Biochemist: Which surface of the target, the eukaryotic G10 protein, does this antibody Fv cover? Here are the sequences.

Target: MPRIRTTQTRPPPEGFEEIEPILEEYETKMRDAENETHEGKRKAESVWPIMRITHMRSRYIYDLFYKREAISRELYEWLLEQKYADAALIAKWKRLDAHLWNAYIALD

Starting antibody: VH: EVQLVESGGGLVQPGGSLRLSCAASGLDISKTNMSWVRQAPGKGLEWVSVFEKNGKTINADSVKGRFTISRDNSKNTLYLQMNSLRAEDTAVYYCARVGLVDVLAVWGQGTTVTVSS VL: DIQMTQSPSSLSASVGDRVTITCRASQSIGLYLNWYQQKPGKAPKLLIYAMMVRNSGVPSRFSGSGSGTDFTLTISSLQPEDFAIYYCQEGYSRDRPITFGPGTKVDIK

A model of the two together, with the target as the first chain:
């Protein structure tokens, strides 16, 4: 099945191609977790809850931009517009910033 | 098509010097982070040094002050100048391209450095 | 500094077995965990990056999982060509950007 892009009138900024495989893997994990949850079966140890997967994807993007400075602001803002990251989680992390993160991230 | 080819290894006495080269093709080393990694005979992988695309360099503590990583963009070549060599520096030295999440995505074949009297 | 450990240090398994190798970081590194395979006399080869993304050309029997500090490489059905040493590597720290685990040797019975 080809990958589905919802932004056909606005091409991705430079740098998206390098992170695209990572984002696609998160999307696949999210679809797998959603299907298993709707079936009512007990989760296997390797199955990711949808909230945990969304949290990790958002954290990845936040770290790339704010902590590692590895992507441009243009790419970062585009990723938020396309809903690859939860803007509310990122706003929370920005408020809790730096040394509290290493001591207190409950979802790790 | 990306290839990294190391050269400059050899036999050297303790206290001596060598310069390793890593010639890249199929990528522009000025636009990516590059790294040296070594492996002593029968031992695990040990990071040595990184050259960030912005020009910053970082060396492992075990080689700090003795090794210098550098880059010549016109030759698309990464270097490792190794001074004050010791027996424990004996290893195969690999050059690698560093990607996002600091993954070593592309490796060369390695060049062998032997430090012995 | 981030310390990386691997377990077990070595194992022997039969063709077709499910093999699990674990890697532990001394602090949370998120998804910044990469896996490599190394066969004798060869350079390491990237298997999995960002905890779970298979590199191009890596067979689907290899998978990665984990979160935070505990990570797993799984080989779902061990093949004879999987005889190798497997290394994990953290990519999170900025002042020591690359730290390897000590390696896990996988022997085929």
């Amino acid at each position: 099945m080809p990958r589905i892009r919802t932004t056909q009138t606005r091409p991705p900024p430079e740098g998206f191609e390098e992170i695209e495989p990572i984002l696609e893997e998160y999307e696949t994990k999210m679809r797998d977790a959603e299907n298993e949850t709707h079936e009512g079966k007990r989760k296997a140890e390797s199955v990711w809850p949808i909230m945990r997967i969304t949290h990790m994807r958002s954290r990845y993007i936040y770290d790339l931009f704010y902590k590692r400075e590895a992507i441009s602001r243009e790419l970062y803002e585009w990723l938020l517009e396309q809903k690859y990251a939860d803007a509310a989680l990122i706003a929370k992390w920005k408020r809790l910033d730096a040394h509290l993160w290493n001591a207190y991230i409950a979802l790790d | 098509e990306v290839q990294l080819v190391e050269s400059g290894g050899g036999l050297v006495q303790p206290g001596g010097s060598l310069r390793l080269s890593c010639a890249a093709s199929g990528l522009d080393i000025s636009k990516t982070n590059m790294s040296w990694v070594r492996q002593a005979p029968g031992k695990g992988l040990e990071w040595v040094s990184v050259f960030e695309k912005n020009g910053k360099t970082i060396n492992a503590d075990s080689v700090k002050g003795r090794f210098t990583i550098s880059r010549d963009n016109s030759k698309n070549t990464l270097y490792l100048q190794m001074n004050s060599l010791r027996a424990e520096d004996t290893a195969v030295y690999y050059c690698a391209r560093v990607g996002l999440v600091d993954v070593l995505a592309v490796w060369g074949q390695g060049t062998t450095v032997t430090v012995s009297s | 500094d981030i310390q990386m450990t691997q377990s077990p240090s070595s194992l022997s398994a039969s063709v077709g077995d499910r093999v699990t190798i674990t890697c532990r970081a001394s602090q949370s590194i998120g998804l910044y965990l990469n896996w490599y395979q190394q066969k004798p006399g060869k350079a390491p080869k990237l298997l999995i990056y960002a905890m779970m993304v298979r590199n191009s050309g890596v067979p689907s029997r290899f998978s990665g999982s984990g979160s935070g500090t505990d990570f797993t490489l799984t080989i779902s059905s061990l093949q004879p060509e999987d005889f190798a040493i497997y290394y994990c590597q953290e990519g999170y720290s900025r002042d020591r950007p690359i730290t390897f685990g000590p390696g896990t040797k996988v022997d085929i019975k």

Structural biologist: It covers a mostly helical face, where hydrophobic I19, I22, Y26, M56 and Y60 lie among charged residues such as E18, D63 and R68. I prefix antibody residues with heavy or light; the others are the target's, and numbering is sequential along each chain. All the structures and binding effects here come from computation rather than measurement.

Biochemist: Each design builds on the best so far, the incumbent. What do heavy L100I and light R94G do?

Structural biologist: Heavy L100, in CDR-H3, rests against E18 and I19, while light R94, in CDR-L3, grazes K67. Predicted binding is essentially unchanged, so the start remains the incumbent. The isoleucine adds contact with L64 and a backbone hydrogen bond to E18, and the glycine brushes R68, without net benefit.

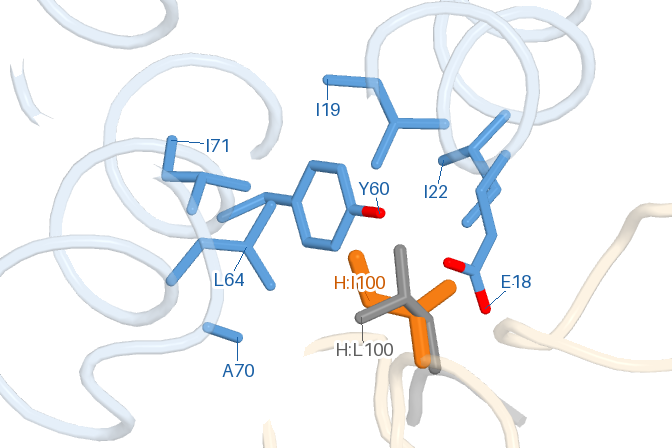
Heavy L100I, with the old side chain gray, the new one orange, and target residues including E18, I19 and L64 blue. The close-ups each come from a single predicted structure, whose polar contacts are dashed; only those that persist from model to model count as bonds in the text.

Biochemist: What about heavy R97K with light Y92V?

Structural biologist: Heavy R97 has no stable contact here, and light Y92 makes a backbone hydrogen bond to R68. This design ranks worse. It cannot be placed reliably on the target, so contacts offer no explanation.

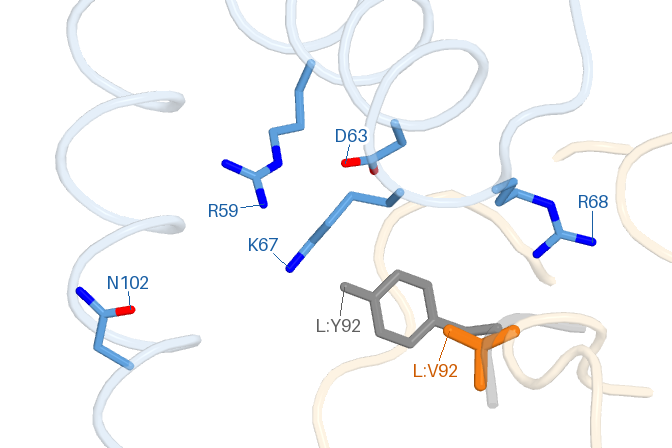
Light Y92V beside target D63, K67 and R68.

Biochemist: And light Y32S with light Y49W?

Structural biologist: Light Y32, in CDR-L1, lies against D63 and R68; light Y49, in the framework, meets I22. The pair is predicted to impair binding, and no trustworthy arrangement emerges. Losing the ring at light 32 or crowding light 49 could be responsible.

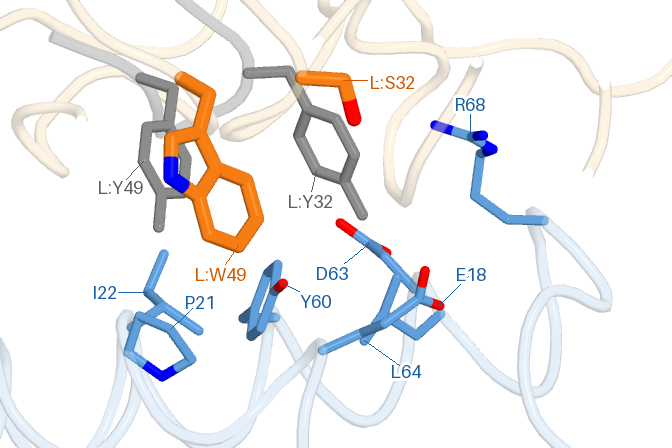
Light Y32S and Y49W with target I22, Y60, D63 and R68.

Biochemist: How do heavy D102Q, light V53L and light R94L fare?

Structural biologist: Heavy D102 forms a salt bridge with R68, light V53 in CDR-L2 touches I22 and E25, and light R94 skims K67. Together these substitutions are expected to reduce affinity. The geometry is too uncertain to suggest a cause, and the start stays the incumbent.

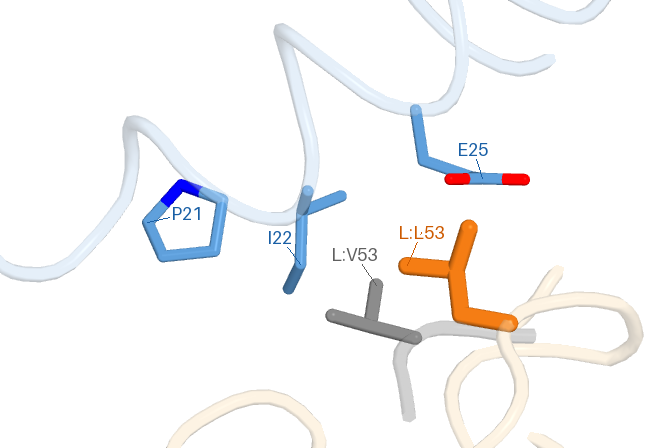
Light V53L near target P21, I22 and E25.

Biochemist: What happens with heavy G99T and heavy D102N?

Structural biologist: Both are in CDR-H3, where the glycine has no regular partner and the aspartate pairs with R68. The modelled interface improves, making this the incumbent. The threonine only grazes E18 and the asparagine R68, but salt bridges appear from heavy K53 to E14 and heavy R97 to E18. Heavy L100 trades I19 for G15, and light M51 leaves M56. The antibody seems to settle differently, more than repaying the lost bridge.

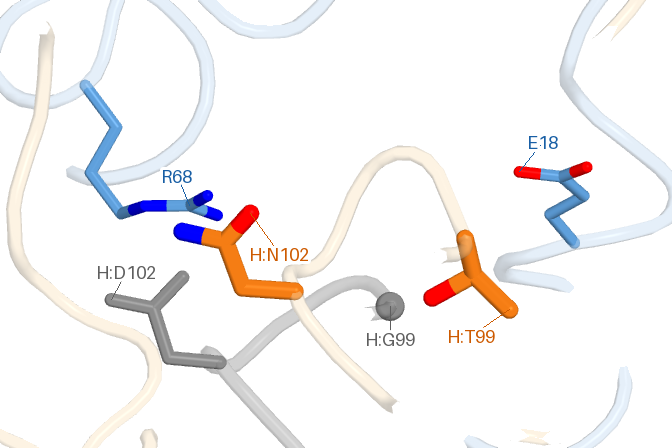
Heavy G99T and D102N with target E18 and R68.

Biochemist: What about heavy N102G with light R94K?

Structural biologist: Heavy N102 hardly reaches R68, while light R94 now lies against R68 and forms a salt bridge with E69. The pair is predicted to strengthen binding and is carried forward. Lysine keeps the E69 bridge, the glycine remains marginal, and heavy V101 gains contact with I22 and Y60. Glycine's flexibility may let its neighbour reach that hydrophobic patch, though neither substitution is tested alone.

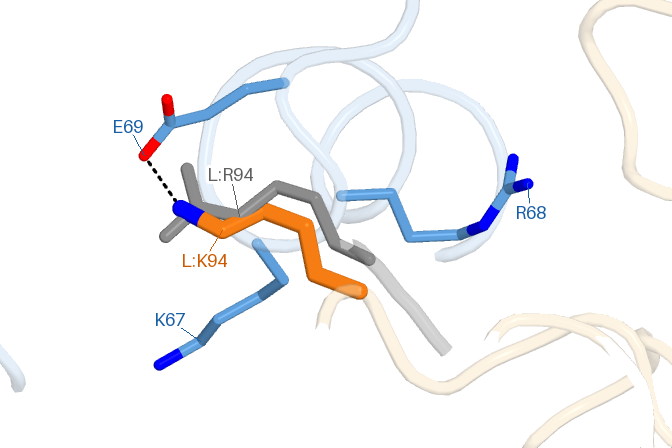
Light R94K beside target K67, R68 and E69.

Biochemist: And light L31M with light Y32F, in CDR-L1?

Structural biologist: Light L31 touches Y26, M56 and Y60. Light Y32 sits among Y60, D63, L64 and R68, hydrogen bonding to the backbones of Y60 and L64. This design ranks better and becomes the incumbent. Methionine covers M56, R59 and Y60, while phenylalanine keeps the ring's neighbours without those hydrogen bonds. Light M52 also shifts from E25 to M56. The ring apparently matters more than its hydroxyl.

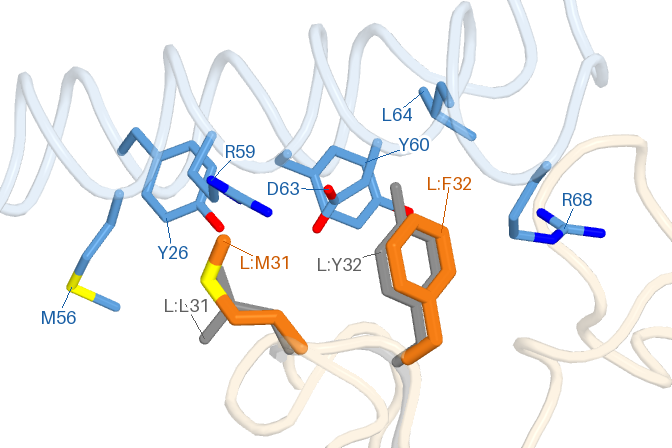
Light L31M and Y32F with target M56, R59, Y60, L64 and R68.

Biochemist: What follows from heavy L100E and light Y92R?

Structural biologist: Heavy L100 contacts G15 and E18, with backbone hydrogen bonds to E18 and R68; light Y92 leans on K67 and R68. The modelled interface deteriorates. Glutamate loses G15 and the bond to R68, and arginine only brushes R68. Each brings its charge near a like charge on the target, so repulsion is plausible.

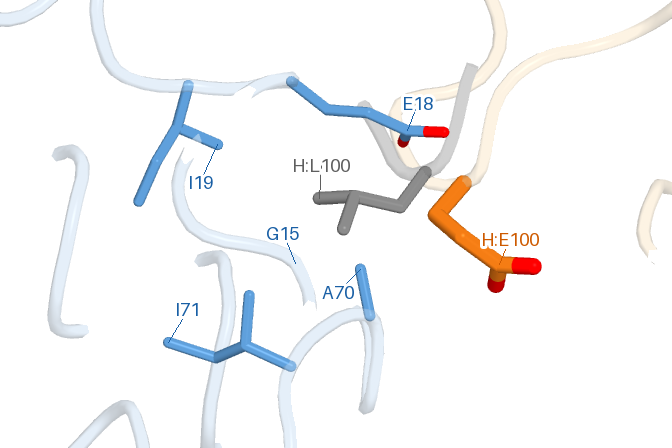
Heavy L100E near target G15, E18 and I19.

Biochemist: How about light M31L with light G91Q?

Structural biologist: Light M31 covers M56, R59 and Y60, and light G91 makes a backbone hydrogen bond to R68. The design ranks about level, so the incumbent stays. Leucine exchanges R59 for Y26, while glutamine keeps the bond and lies along R68. Either hydrophobic residue may therefore serve at light 31.

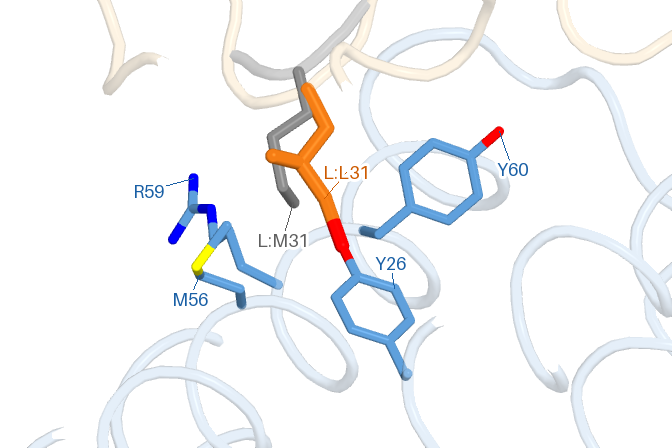
Light M31L with target Y26, M56, R59 and Y60.

Biochemist: What do heavy V98L, heavy L100I and light Y92W do?

Structural biologist: Heavy V98 has no lasting contact, heavy L100 meets G15 and E18, and light Y92 meets K67 and R68. The combination is expected to enhance affinity and becomes the incumbent. Both heavy positions keep their contact patterns, whereas tryptophan adds D63 and a backbone hydrogen bond to R68. Its broader ring is a plausible contributor, but the substitutions cannot be separated.

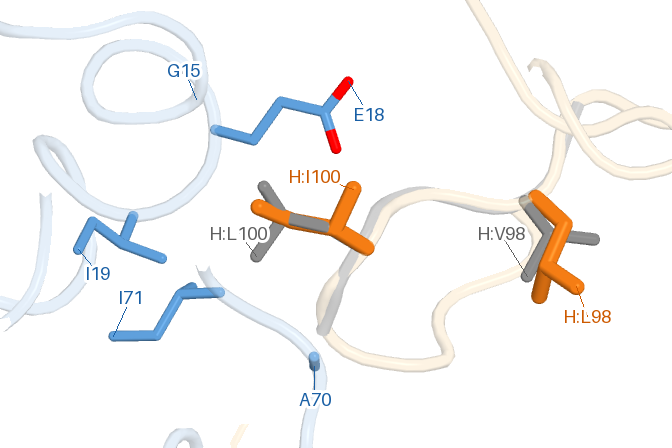
Heavy V98L and L100I with target G15, E18 and I19.

Biochemist: And heavy V103S with heavy A105S?

Structural biologist: Neither CDR-H3 residue consistently touches the target. Expected affinity holds steady, and the incumbent is retained. The serines find no partners either, which probably explains the tolerance despite some shifted contacts elsewhere.

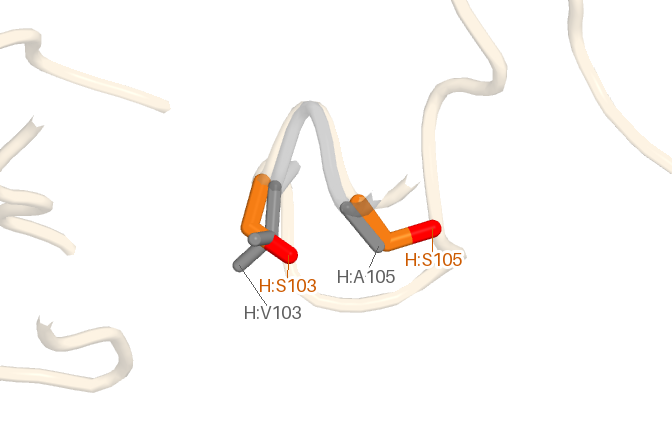
Heavy V103S and A105S, with no target residue near enough to draw.

Biochemist: What about heavy K53P with light F32Y?

Structural biologist: Heavy K53, in CDR-H2, pairs with E14, and light F32 nestles among Y60, D63, L64 and R68. The modelled interface is about as good as before, so neither is adopted. Proline gives up the salt bridge, while tyrosine regains the hydrogen bonds to the target's backbone. These effects may cancel, or both may be small.

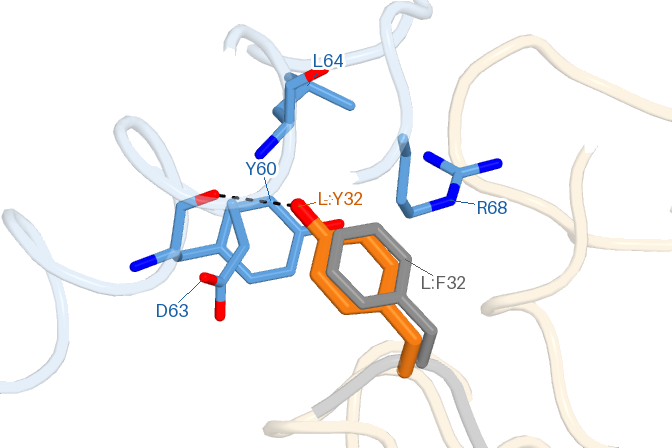
Light F32Y among target Y60, D63, L64 and R68.

Biochemist: How do heavy I100V, light G91R and light K94R fare?

Structural biologist: Heavy I100 touches G15 and E18, light G91 bonds to R68, and light K94 bridges to E69. They are predicted to weaken binding. Valine swaps G15 for A70, light R94 lacks the salt bridge, and light R91 keeps its bond but puts positive charge beside R68. Repulsion and lost contacts could both contribute, though arginine at light 94 does bridge to E69 in an earlier design.

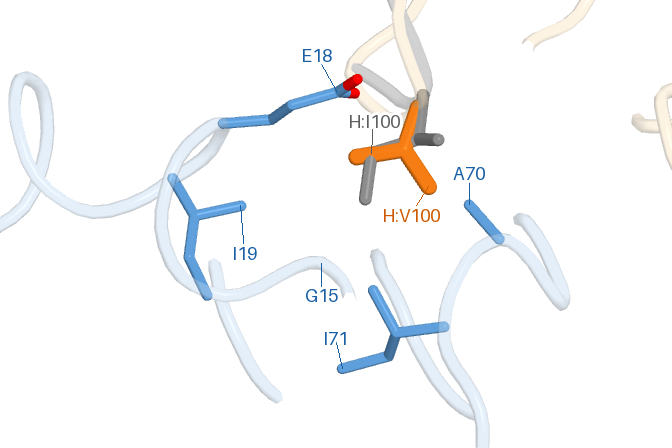
Heavy I100V near target G15, E18 and A70.

Biochemist: And heavy T99S with light F32D?

Structural biologist: Heavy T99 skims E18, while light F32 spans Y60, D63, L64 and R68. This design ranks worse. Serine still skims E18; aspartate forms a salt bridge with R68 but loses the ring's other contacts. A charge pair seems a poor replacement for aromatic packing here.

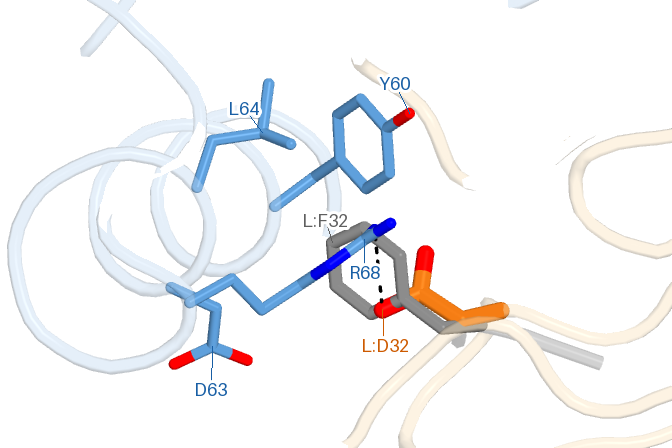
Light F32D among target Y60, D63, L64 and R68.

Biochemist: What happens with heavy T99F and heavy I100V?

Structural biologist: The threonine just reaches E18, and the isoleucine rests on G15 and E18. The pair is expected to reduce affinity. Phenylalanine contacts E18 more fully, but valine again loses G15 despite keeping the backbone bonds. The shorter side chain may be the cost, although the bulky ring could also be responsible.

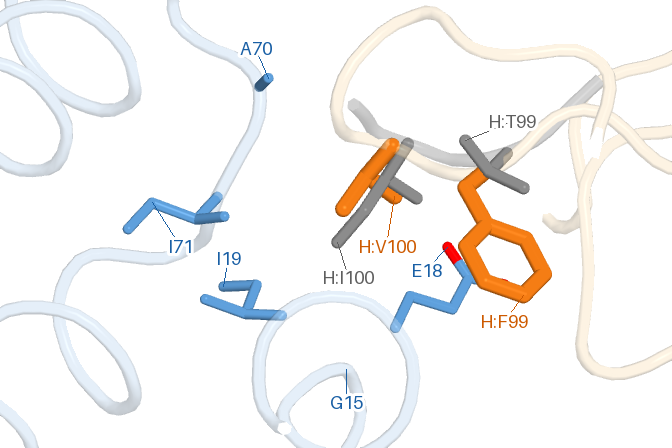
Heavy T99F and I100V with target G15, E18 and I19.

Biochemist: What about heavy I100T with light W92L?

Structural biologist: Heavy I100 covers G15 and E18, and light W92 covers D63, K67 and R68. The modelled interface deteriorates. Threonine adds a hydrogen bond to E18 but loses the packing, leucine only grazes the tryptophan's partners, and heavy K53 loses its bridge to E14. Both replacements probably offer too little nonpolar surface.

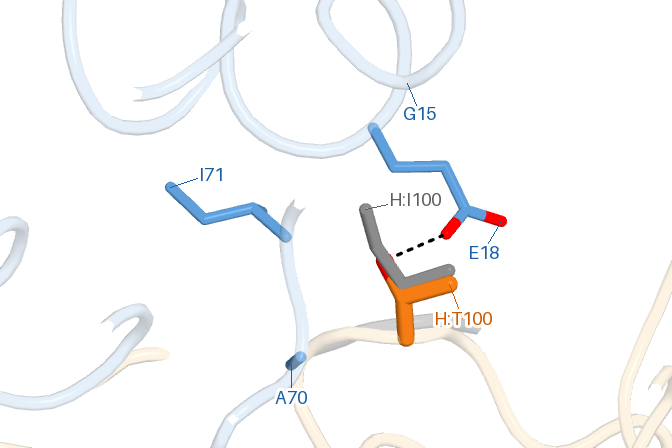
Heavy I100T near target G15, E18 and A70.

Biochemist: Which design is best overall?

Structural biologist: The incumbent carrying heavy V98L, G99T, L100I and D102G, with light L31M, Y32F, Y92W and R94K. It ranks far better than the start, with moderate confidence in its predicted interface.

Its sequence is: VH: EVQLVESGGGLVQPGGSLRLSCAASGLDISKTNMSWVRQAPGKGLEWVSVFEKNGKTINADSVKGRFTISRDNSKNTLYLQMNSLRAEDTAVYYCARLTIVGVLAVWGQGTTVTVSS VL: DIQMTQSPSSLSASVGDRVTITCRASQSIGMFLNWYQQKPGKAPKLLIYAMMVRNSGVPSRFSGSGSGTDFTLTISSLQPEDFAIYYCQEGWSKDRPITFGPGTKVDIK

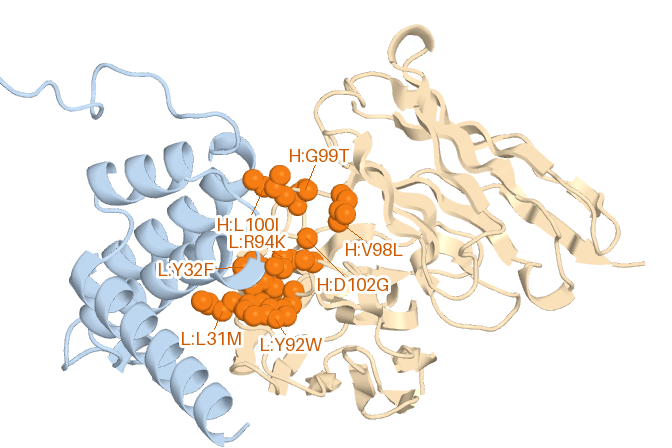
The final complex, with the target pale blue, the antibody pale orange, and side chains that differ from the start as orange spheres.

Biochemist: So what does this target want from a binder?

Structural biologist: The predictions favor aromatic packing around R68: phenylalanine or tyrosine at light 32, reaching Y60 and L64, and tryptophan at light 92, spanning D63 and K67. Backbone hydrogen bonds from heavy 100 and light 91 and 92 hold R68 without an acidic partner.

They also favor leucine or isoleucine at heavy 100 against G15 and E18, and methionine or leucine at light 31 against M56 and Y60. Heavy V101 and light Y49, A50 and V53 cover I22, perhaps helped by glycine at heavy 102. Positive side chains suit the acidic spots, with heavy K53 facing E14, heavy R97 facing E18 and light K94 facing E69, although the first of these looks dispensable.

They disfavor shorter or polar residues at heavy 100, losing the ring at light 32 or 92, and arginine beside R68 at light 91 or 92. Because substitutions always come in groups, each of these preferences remains an inference.